# A nanobody against a Paenibacillus transposase family protein

The starting design is a nanobody (VHH) modelled with all three CDR loops against a Paenibacillus transposase family protein, possibly a single domain of it.

Target sequence: MFAVNFNEGQLEQLLHIPEPWYIDQVSFNLELNQLDVYVKFRKRALFTCSDCGATHQPVKDIVDRDRTWRHLNFFEYPCYIHAELPRTDCGSCNRMMRVNVPWALDKPKHY

Starting nanobody: QVQLQESGGGLVQPGGSLRLSCAASGSIDNIFLVGWYRQAPGKQREQVATILFNGDTSYADSVKGRFTISRDNAKNTVYLQMNSLKPEDTAVYYCNAKWVSSGLGPYDSWGQGTQVTVSS

Folding the sequences together gives this model.
Amino acid sequence: MFAVNFNEGQLEQLLHIPEPWYIDQVSFNLELNQLDVYVKFRKRALFTCSDCGATHQPVKDIVDRDRTWRHLNFFEYPCYIHAELPRTDCGSCNRMMRVNVPWALDKPKHY
Amino acid sequence: QVQLQESGGGLVQPGGSLRLSCAASGSIDNIFLVGWYRQAPGKQREQVATILFNGDTSYADSVKGRFTISRDNAKNTVYLQMNSLKPEDTAVYYCNAKWVSSGLGPYDSWGQGTQVTVSS
């Protein structure tokens, strides 16, 4: 079927959206010539504490319900990633910390 | 690789309708989006409609409510239904596909274009 089999896993890799994050929706705004990628994390997602590095920490709450990041262009389009930003309540260091999102750790793919 | 072929252009009176077709072949499962563009003599090419792989559509303000982009998966074809045509819609219409392959890209494929003429 035309484009129905497009592999969103390739898009997740190109945009650095690894588990437990996934693409929920993609939209294009023709007037702004802009690509918007909406990501979510899976229920019962576990994250690494951004302070002490302890792994497998559960989500405690959402600190930003509509956070937006400017990603590198995709095709000729400005690309924006949208998500809710969670905090963990770390069982190791007992701090509530915002998670580090993988796509904001910005590492150039060329050179 | 993705190849595109437009058809369905022609001469029509103001207020009339046409349906353009863009038939896709090759690596069609790799197409991220398809766009319809138009270019009138002496003007810059402009995008008028877009359909994403997930079926999401977007339109230029100048054609909203008159043009509809759609796809027929059985025929590997994207359509532009143009209703309530006006003389200012006169242009060569092109389809464009943006696609990726094995993590490579982005790539563009263009059709050769089809003339739409709306007589005043």

CDR1 places F32 among the target's hydrophobic F6, L11, V26, L35, F74 and F75. CDR2 lies along the target strand V26 to F28, and CDR3 reaches the target loop F75 to Y77. Numbering is sequential along each chain.

Every structure and effect described here is computationally predicted, not measured. Substitutions are always in the nanobody, and each variant is built on and compared with the reference, the best design so far.

## CDR3 and CDR1 at the target's loops

What does K98L do in CDR3?

Result: Predicted affinity decreases sharply. Leucine still touches target F75 and Y77 but cannot form lysine's salt bridge to target E76, which suggests that the charge matters.

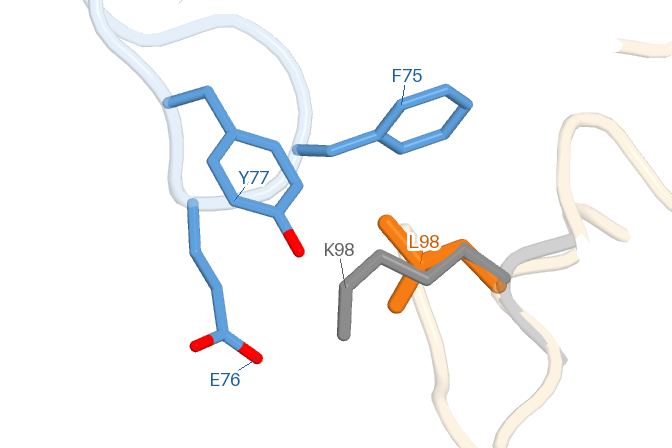
K98L beside target F75, E76 and Y77, with the old side chain gray, the new one orange and target residues blue. The close-ups each come from a single predicted structure, whose polar contacts are dashed; the text goes by what most predictions agree on, which may be fewer bonds.

How does D29S fare in CDR1?

Result: The modelled interaction gets stronger, and this variant becomes the reference. Position 29 trades contact with target N5 for a backbone-to-backbone hydrogen bond with target F6. The smaller, neutral serine may let the loop settle closer.

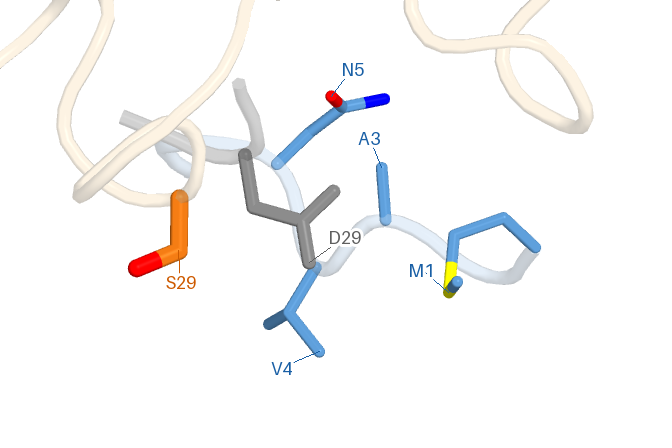
D29S near target M1, A3, V4 and N5.

## CDR2 along the target's strand

What happens when L52Y in CDR2 is paired with Y107F in CDR3?

Result: The pair underperforms badly in silico. In the reference, L52 rests on target V26, S27 and F28, while Y107 only grazes target F75. The variant cannot be placed reliably, so its contacts offer no explanation.

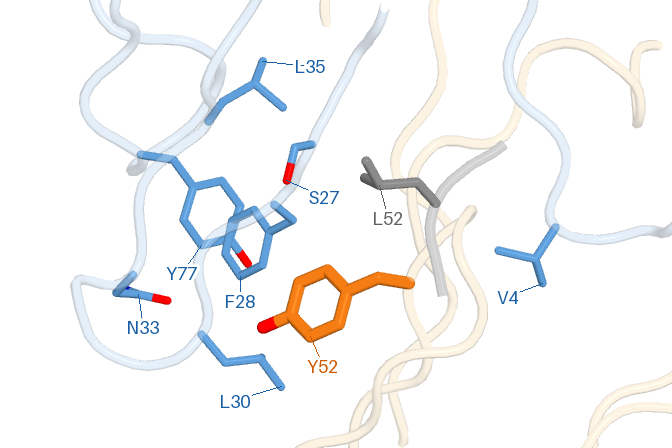
L52Y near target S27, F28 and L30.

Does adding a hydroxyl through F53Y matter?

Result: Predicted binding is essentially unchanged. The ring stays against target F6 and E8, exchanges target N7 and L11 for V26, and hydrogen-bonds to E8. Gains and losses may cancel.

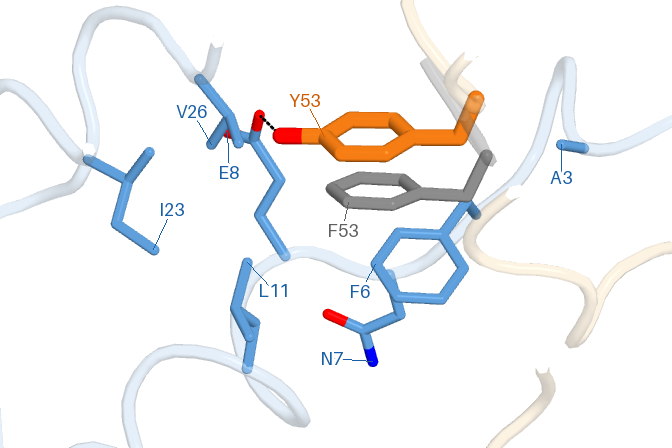
F53Y among target F6, E8, L11 and V26.

What follows from removing a charge with D56N?

Result: Predicted affinity holds level. Aspartate touches target S27 and hydrogen-bonds to the target F28 backbone, whereas asparagine only skims the strand. Binder S58 also loses contacts, at no evident cost.

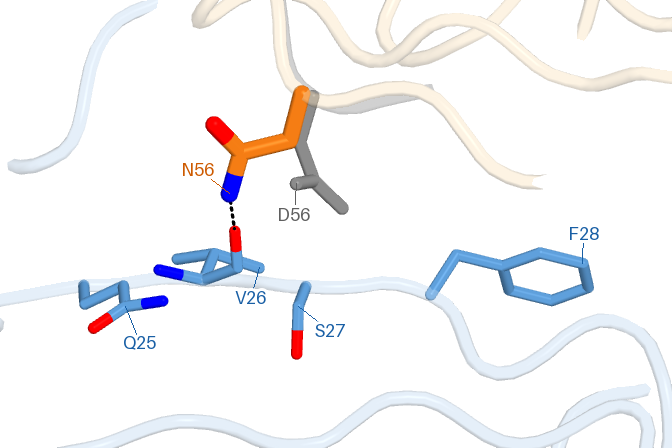
D56N beside target Q25 to F28.

How does the design respond to N54F?

Result: The modelled interaction gets much weaker. Asparagine hydrogen-bonds to the backbone of target V26, while phenylalanine finds no lasting partner, and binder L52 loses V26 too. This stretch of backbone probably needs a polar neighbour.

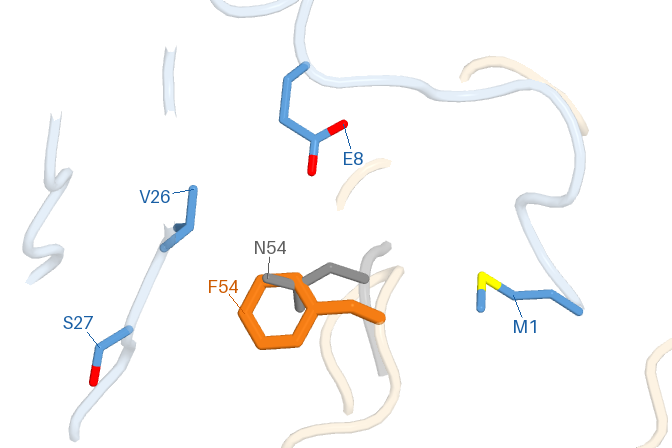
N54F near target E8, V26 and S27.

## The target's aromatic loop, strand and helix

What is the effect of P106L in CDR3?

Result: Predicted affinity increases, and P106L joins D29S in the reference. Proline touches only target F75; leucine reaches both F74 and F75, and binder L104 gains contact with target L14. The longer side chain plausibly covers this hydrophobic patch more fully.

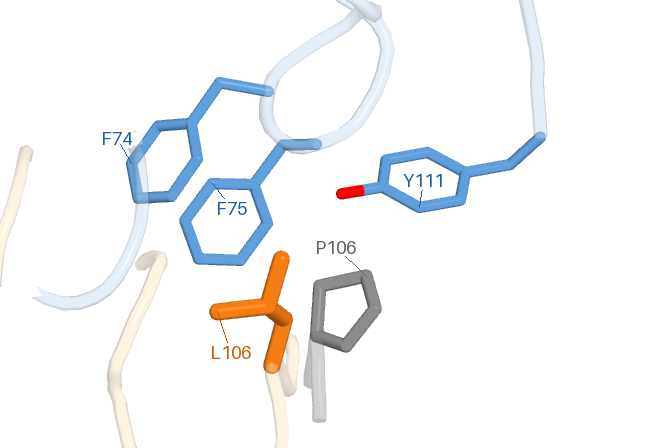
P106L beside target F74, F75 and Y111.

What does methionine do in place of lysine, in K98M?

Result: Predicted binding is reduced. Contact with target F75 and Y77 survives, but the salt bridge to target E76 does not. Two uncharged replacements now point to the value of that pairing.

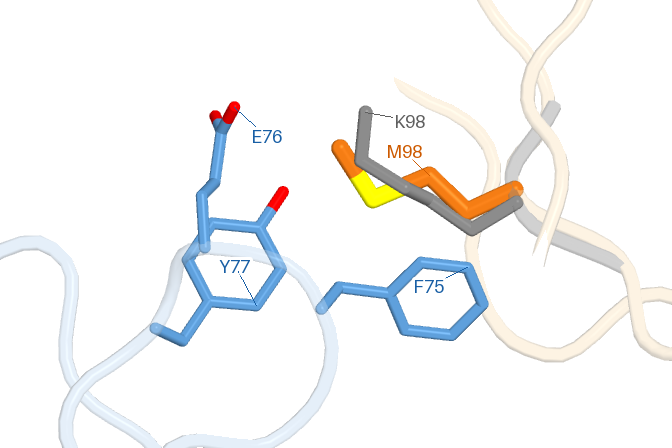
K98M beside target F75, E76 and Y77.

What comes of reversing a CDR2 charge with D56K?

Result: The variant roughly matches the reference in silico. Lysine stays against target S27 and hydrogen-bonds to target Q25 instead of the F28 backbone. Charge seems unimportant here.

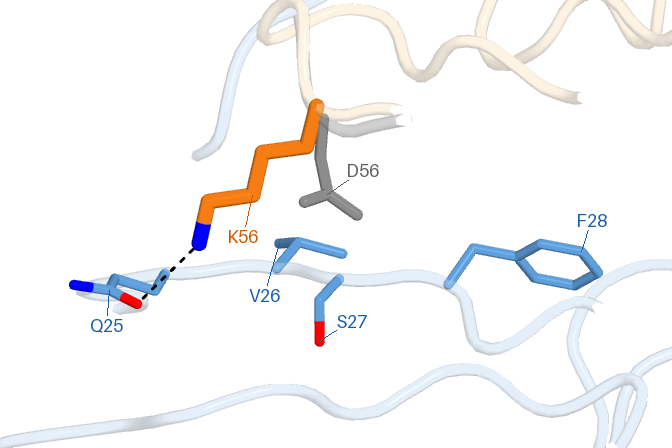
D56K beside target Q25 to F28.

How do V100I and L104N perform together in CDR3?

Result: Predicted binding is improved, and both enter the reference. Isoleucine keeps target F6 and L14 and adds target Q10, while asparagine keeps L14 and hydrogen-bonds to Q10. New hydrogen bonds also link the binder S101 backbone to Q10 and binder N30 to the target N7 backbone. Fuller packing and polar pairing may both suit this helix, but neither substitution is tested alone.

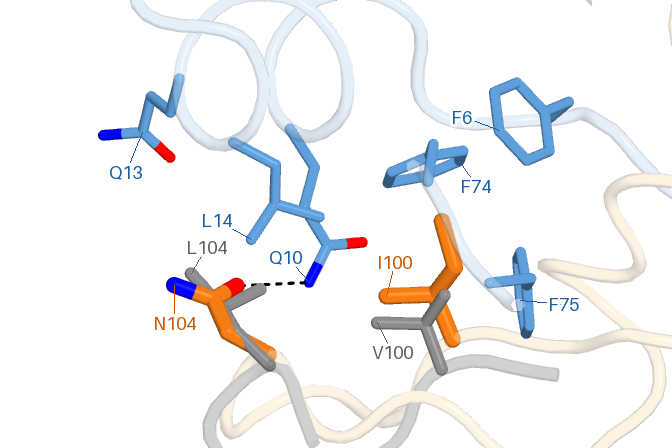
V100I and L104N near target F6, Q10 and L14.

Does Y107M alter the picture?

Result: The modelled interaction stays about as strong. Methionine, like tyrosine, merely brushes target F75, so this position appears peripheral.

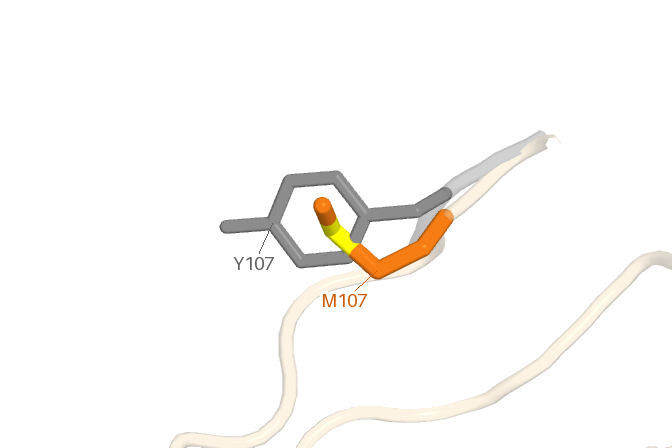
Y107M, with no target residue near enough to draw.

## Around target F6 and Q10

What does shortening a CDR1 side chain with N30S do?

Result: Predicted affinity barely moves. Asparagine contacts target F6 and hydrogen-bonds to target Q10 and the N7 backbone; serine only grazes F6. Those bonds may be dispensable, or offset by new contacts from binder I28 and S29.

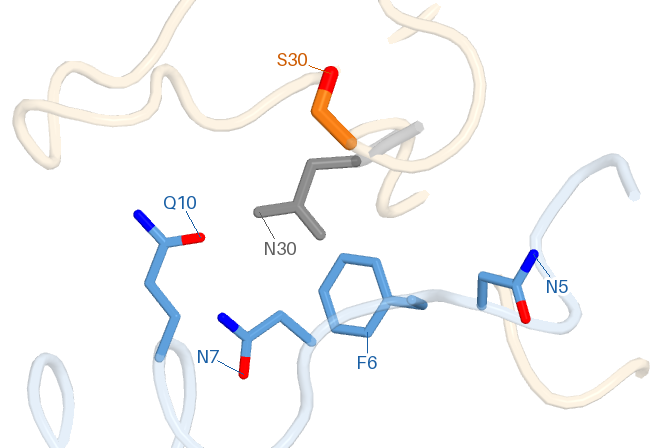
N30S near target F6, N7 and Q10.

How does F32V fare alongside D56Y?

Result: Predicted binding is greatly reduced. Valine retains target F6 and F74 but loses L11, L35 and F75, and binder N30 loses its contacts. Tyrosine lies against target S27 and F28 without aspartate's backbone bond. Since position 56 tolerates other substitutions, the missing ring at 32 is the likelier cause, though it is not isolated.

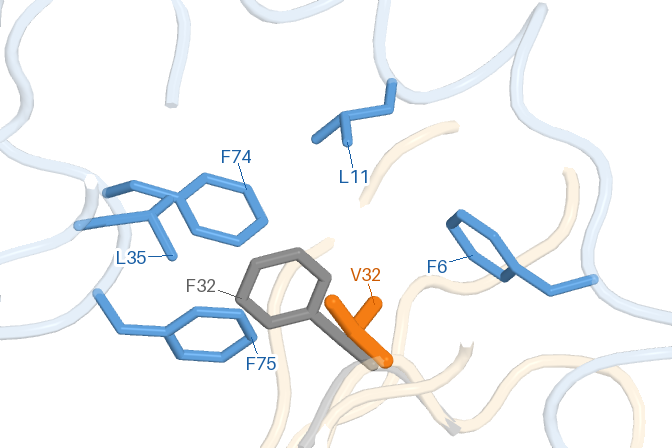
F32V among target F6, L11, L35, F74 and F75.

What happens with N104S in CDR3?

Result: There is no clear change in predicted binding. Serine reproduces asparagine's hydrogen bond to target Q10 and its contact with target L14, so either polar residue seems to serve.

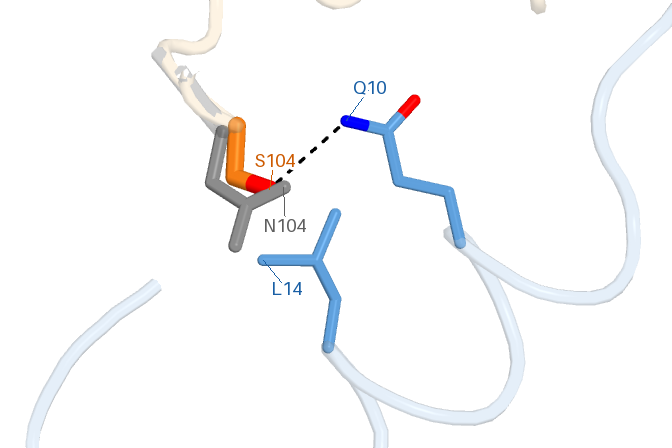
N104S beside target Q10 and L14.

What is the combined effect of N30I and D56N?

Result: This variant underperforms the reference in silico. Isoleucine touches target V4 and F6 but lacks the hydrogen bonds to target N7 and Q10, while N56 this time keeps aspartate's contacts. Since N30S sheds the same bonds harmlessly, isoleucine's branched, nonpolar bulk may be responsible, although the pairing leaves this uncertain.

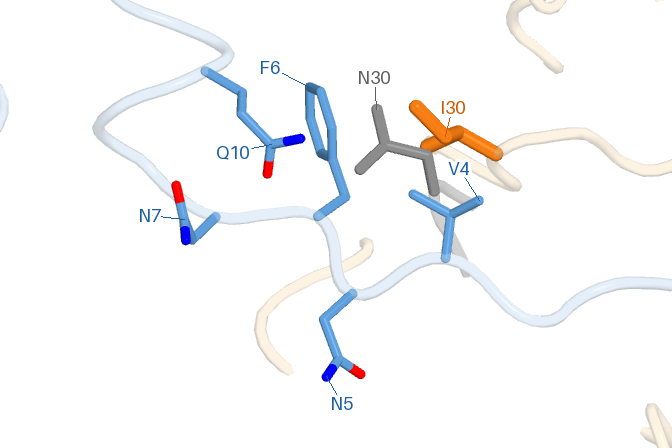
N30I near target V4, F6, N7 and Q10.

Does S102H in CDR3 make a difference?

Result: Predicted affinity is about the same. Both side chains hardly reach target Q10, which probably leaves little to gain or lose.

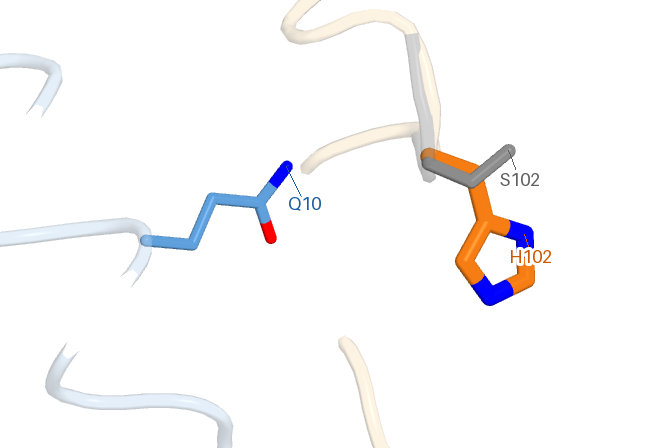
S102H near target Q10.

How does CDR2 respond to L52Y with F53W?

Result: The modelled interaction weakens greatly. Position 52 moves from target V26, S27 and F28 to F28 and L30. Tryptophan gives up target E8 and L11 while gaining S27, F28 and L35, and the whole nanobody shifts. The larger rings may not fit the original arrangement; their separate effects are unknown.

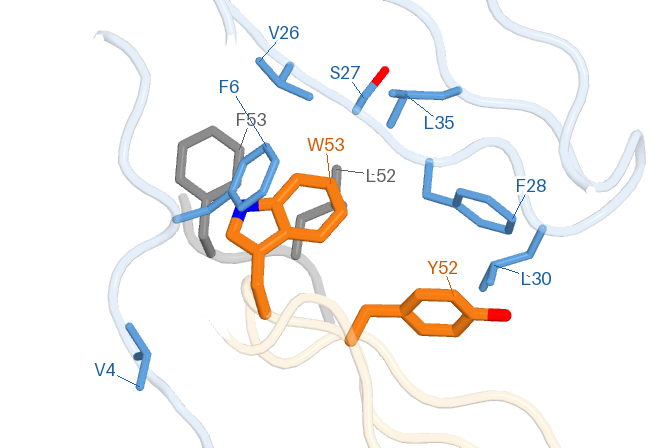
F53W and L52Y near target F6, V26, F28 and L30.

What about a smaller residue, through F53V?

Result: Predicted affinity decreases steeply. Phenylalanine spans target F6, E8, L11 and V26, whereas valine reaches only target M1 and F6, and binder N30 loses its hydrogen bonds. With tyrosine tolerated, a ring of that size seems necessary to bridge helix and strand.

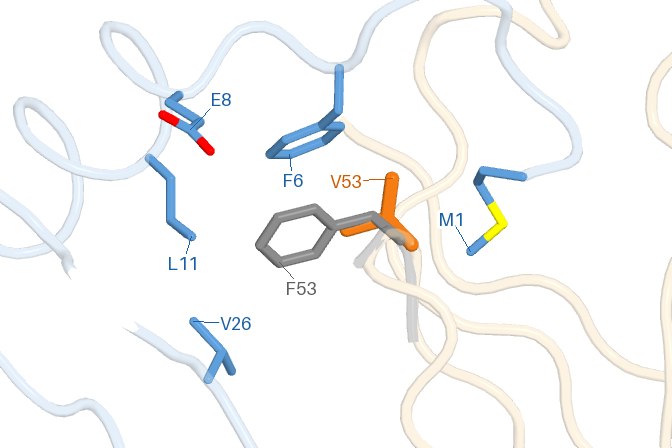
F53V among target M1, F6, E8, L11 and V26.

Where does N30I lead when combined with N104V?

Result: The pair falls far below the reference in silico. Position 30 still touches target F6, and position 104 target L14, but both lose their hydrogen bonds to target Q10, and the bond to the target N7 backbone also goes. Stripping Q10 of both partners may explain the large drop, though neither substitution is isolated.

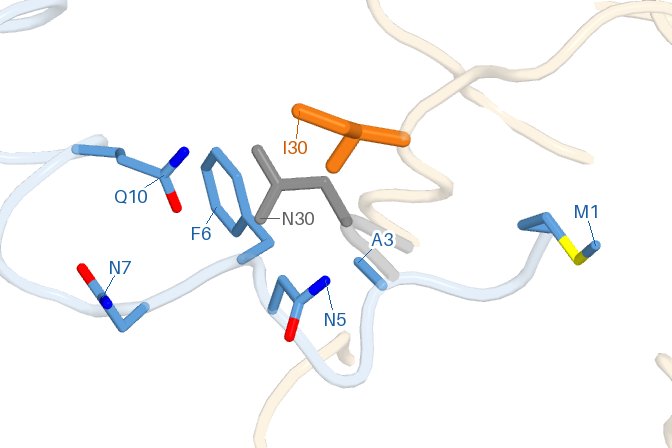
N30I near target N5, F6, N7 and Q10.

## The whole interface

The best design carries D29S, V100I, L104N and P106L. It far outperforms the starting design in silico, and its interface is predicted with confidence.

Final nanobody: QVQLQESGGGLVQPGGSLRLSCAASGSISNIFLVGWYRQAPGKQREQVATILFNGDTSYADSVKGRFTISRDNAKNTVYLQMNSLKPEDTAVYYCNAKWISSGNGLYDSWGQGTQVTVSS

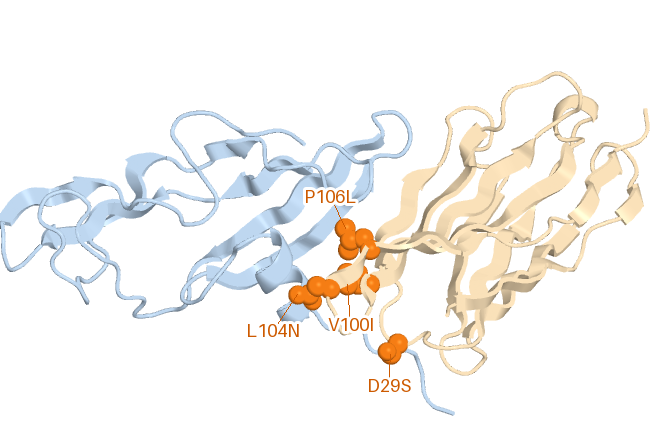
The final complex, with the target pale blue, the binder pale orange and side chains that differ from the start as orange spheres.

The predictions favor a hydrophobic centre on the binder: phenylalanine at 32, phenylalanine or tyrosine at 53, leucine at 52 along the strand, and leucine at 106 over target F74 and F75. Around it, they favor serine at 29, asparagine at 54 for the target V26 backbone, lysine at 98 for target E76, and isoleucine at 100 together with asparagine or serine at 104 near target Q10 and L14. Binder positions 56, 102 and 107 tolerate the single substitutions tried, and 30 accepts serine.

The predictions argue against removing the charge at 98, shrinking 53 or placing phenylalanine at 54. On the less certain evidence of paired substitutions, they also disfavor valine at 32 or 104, isoleucine at 30, tyrosine at 52 and tryptophan at 53.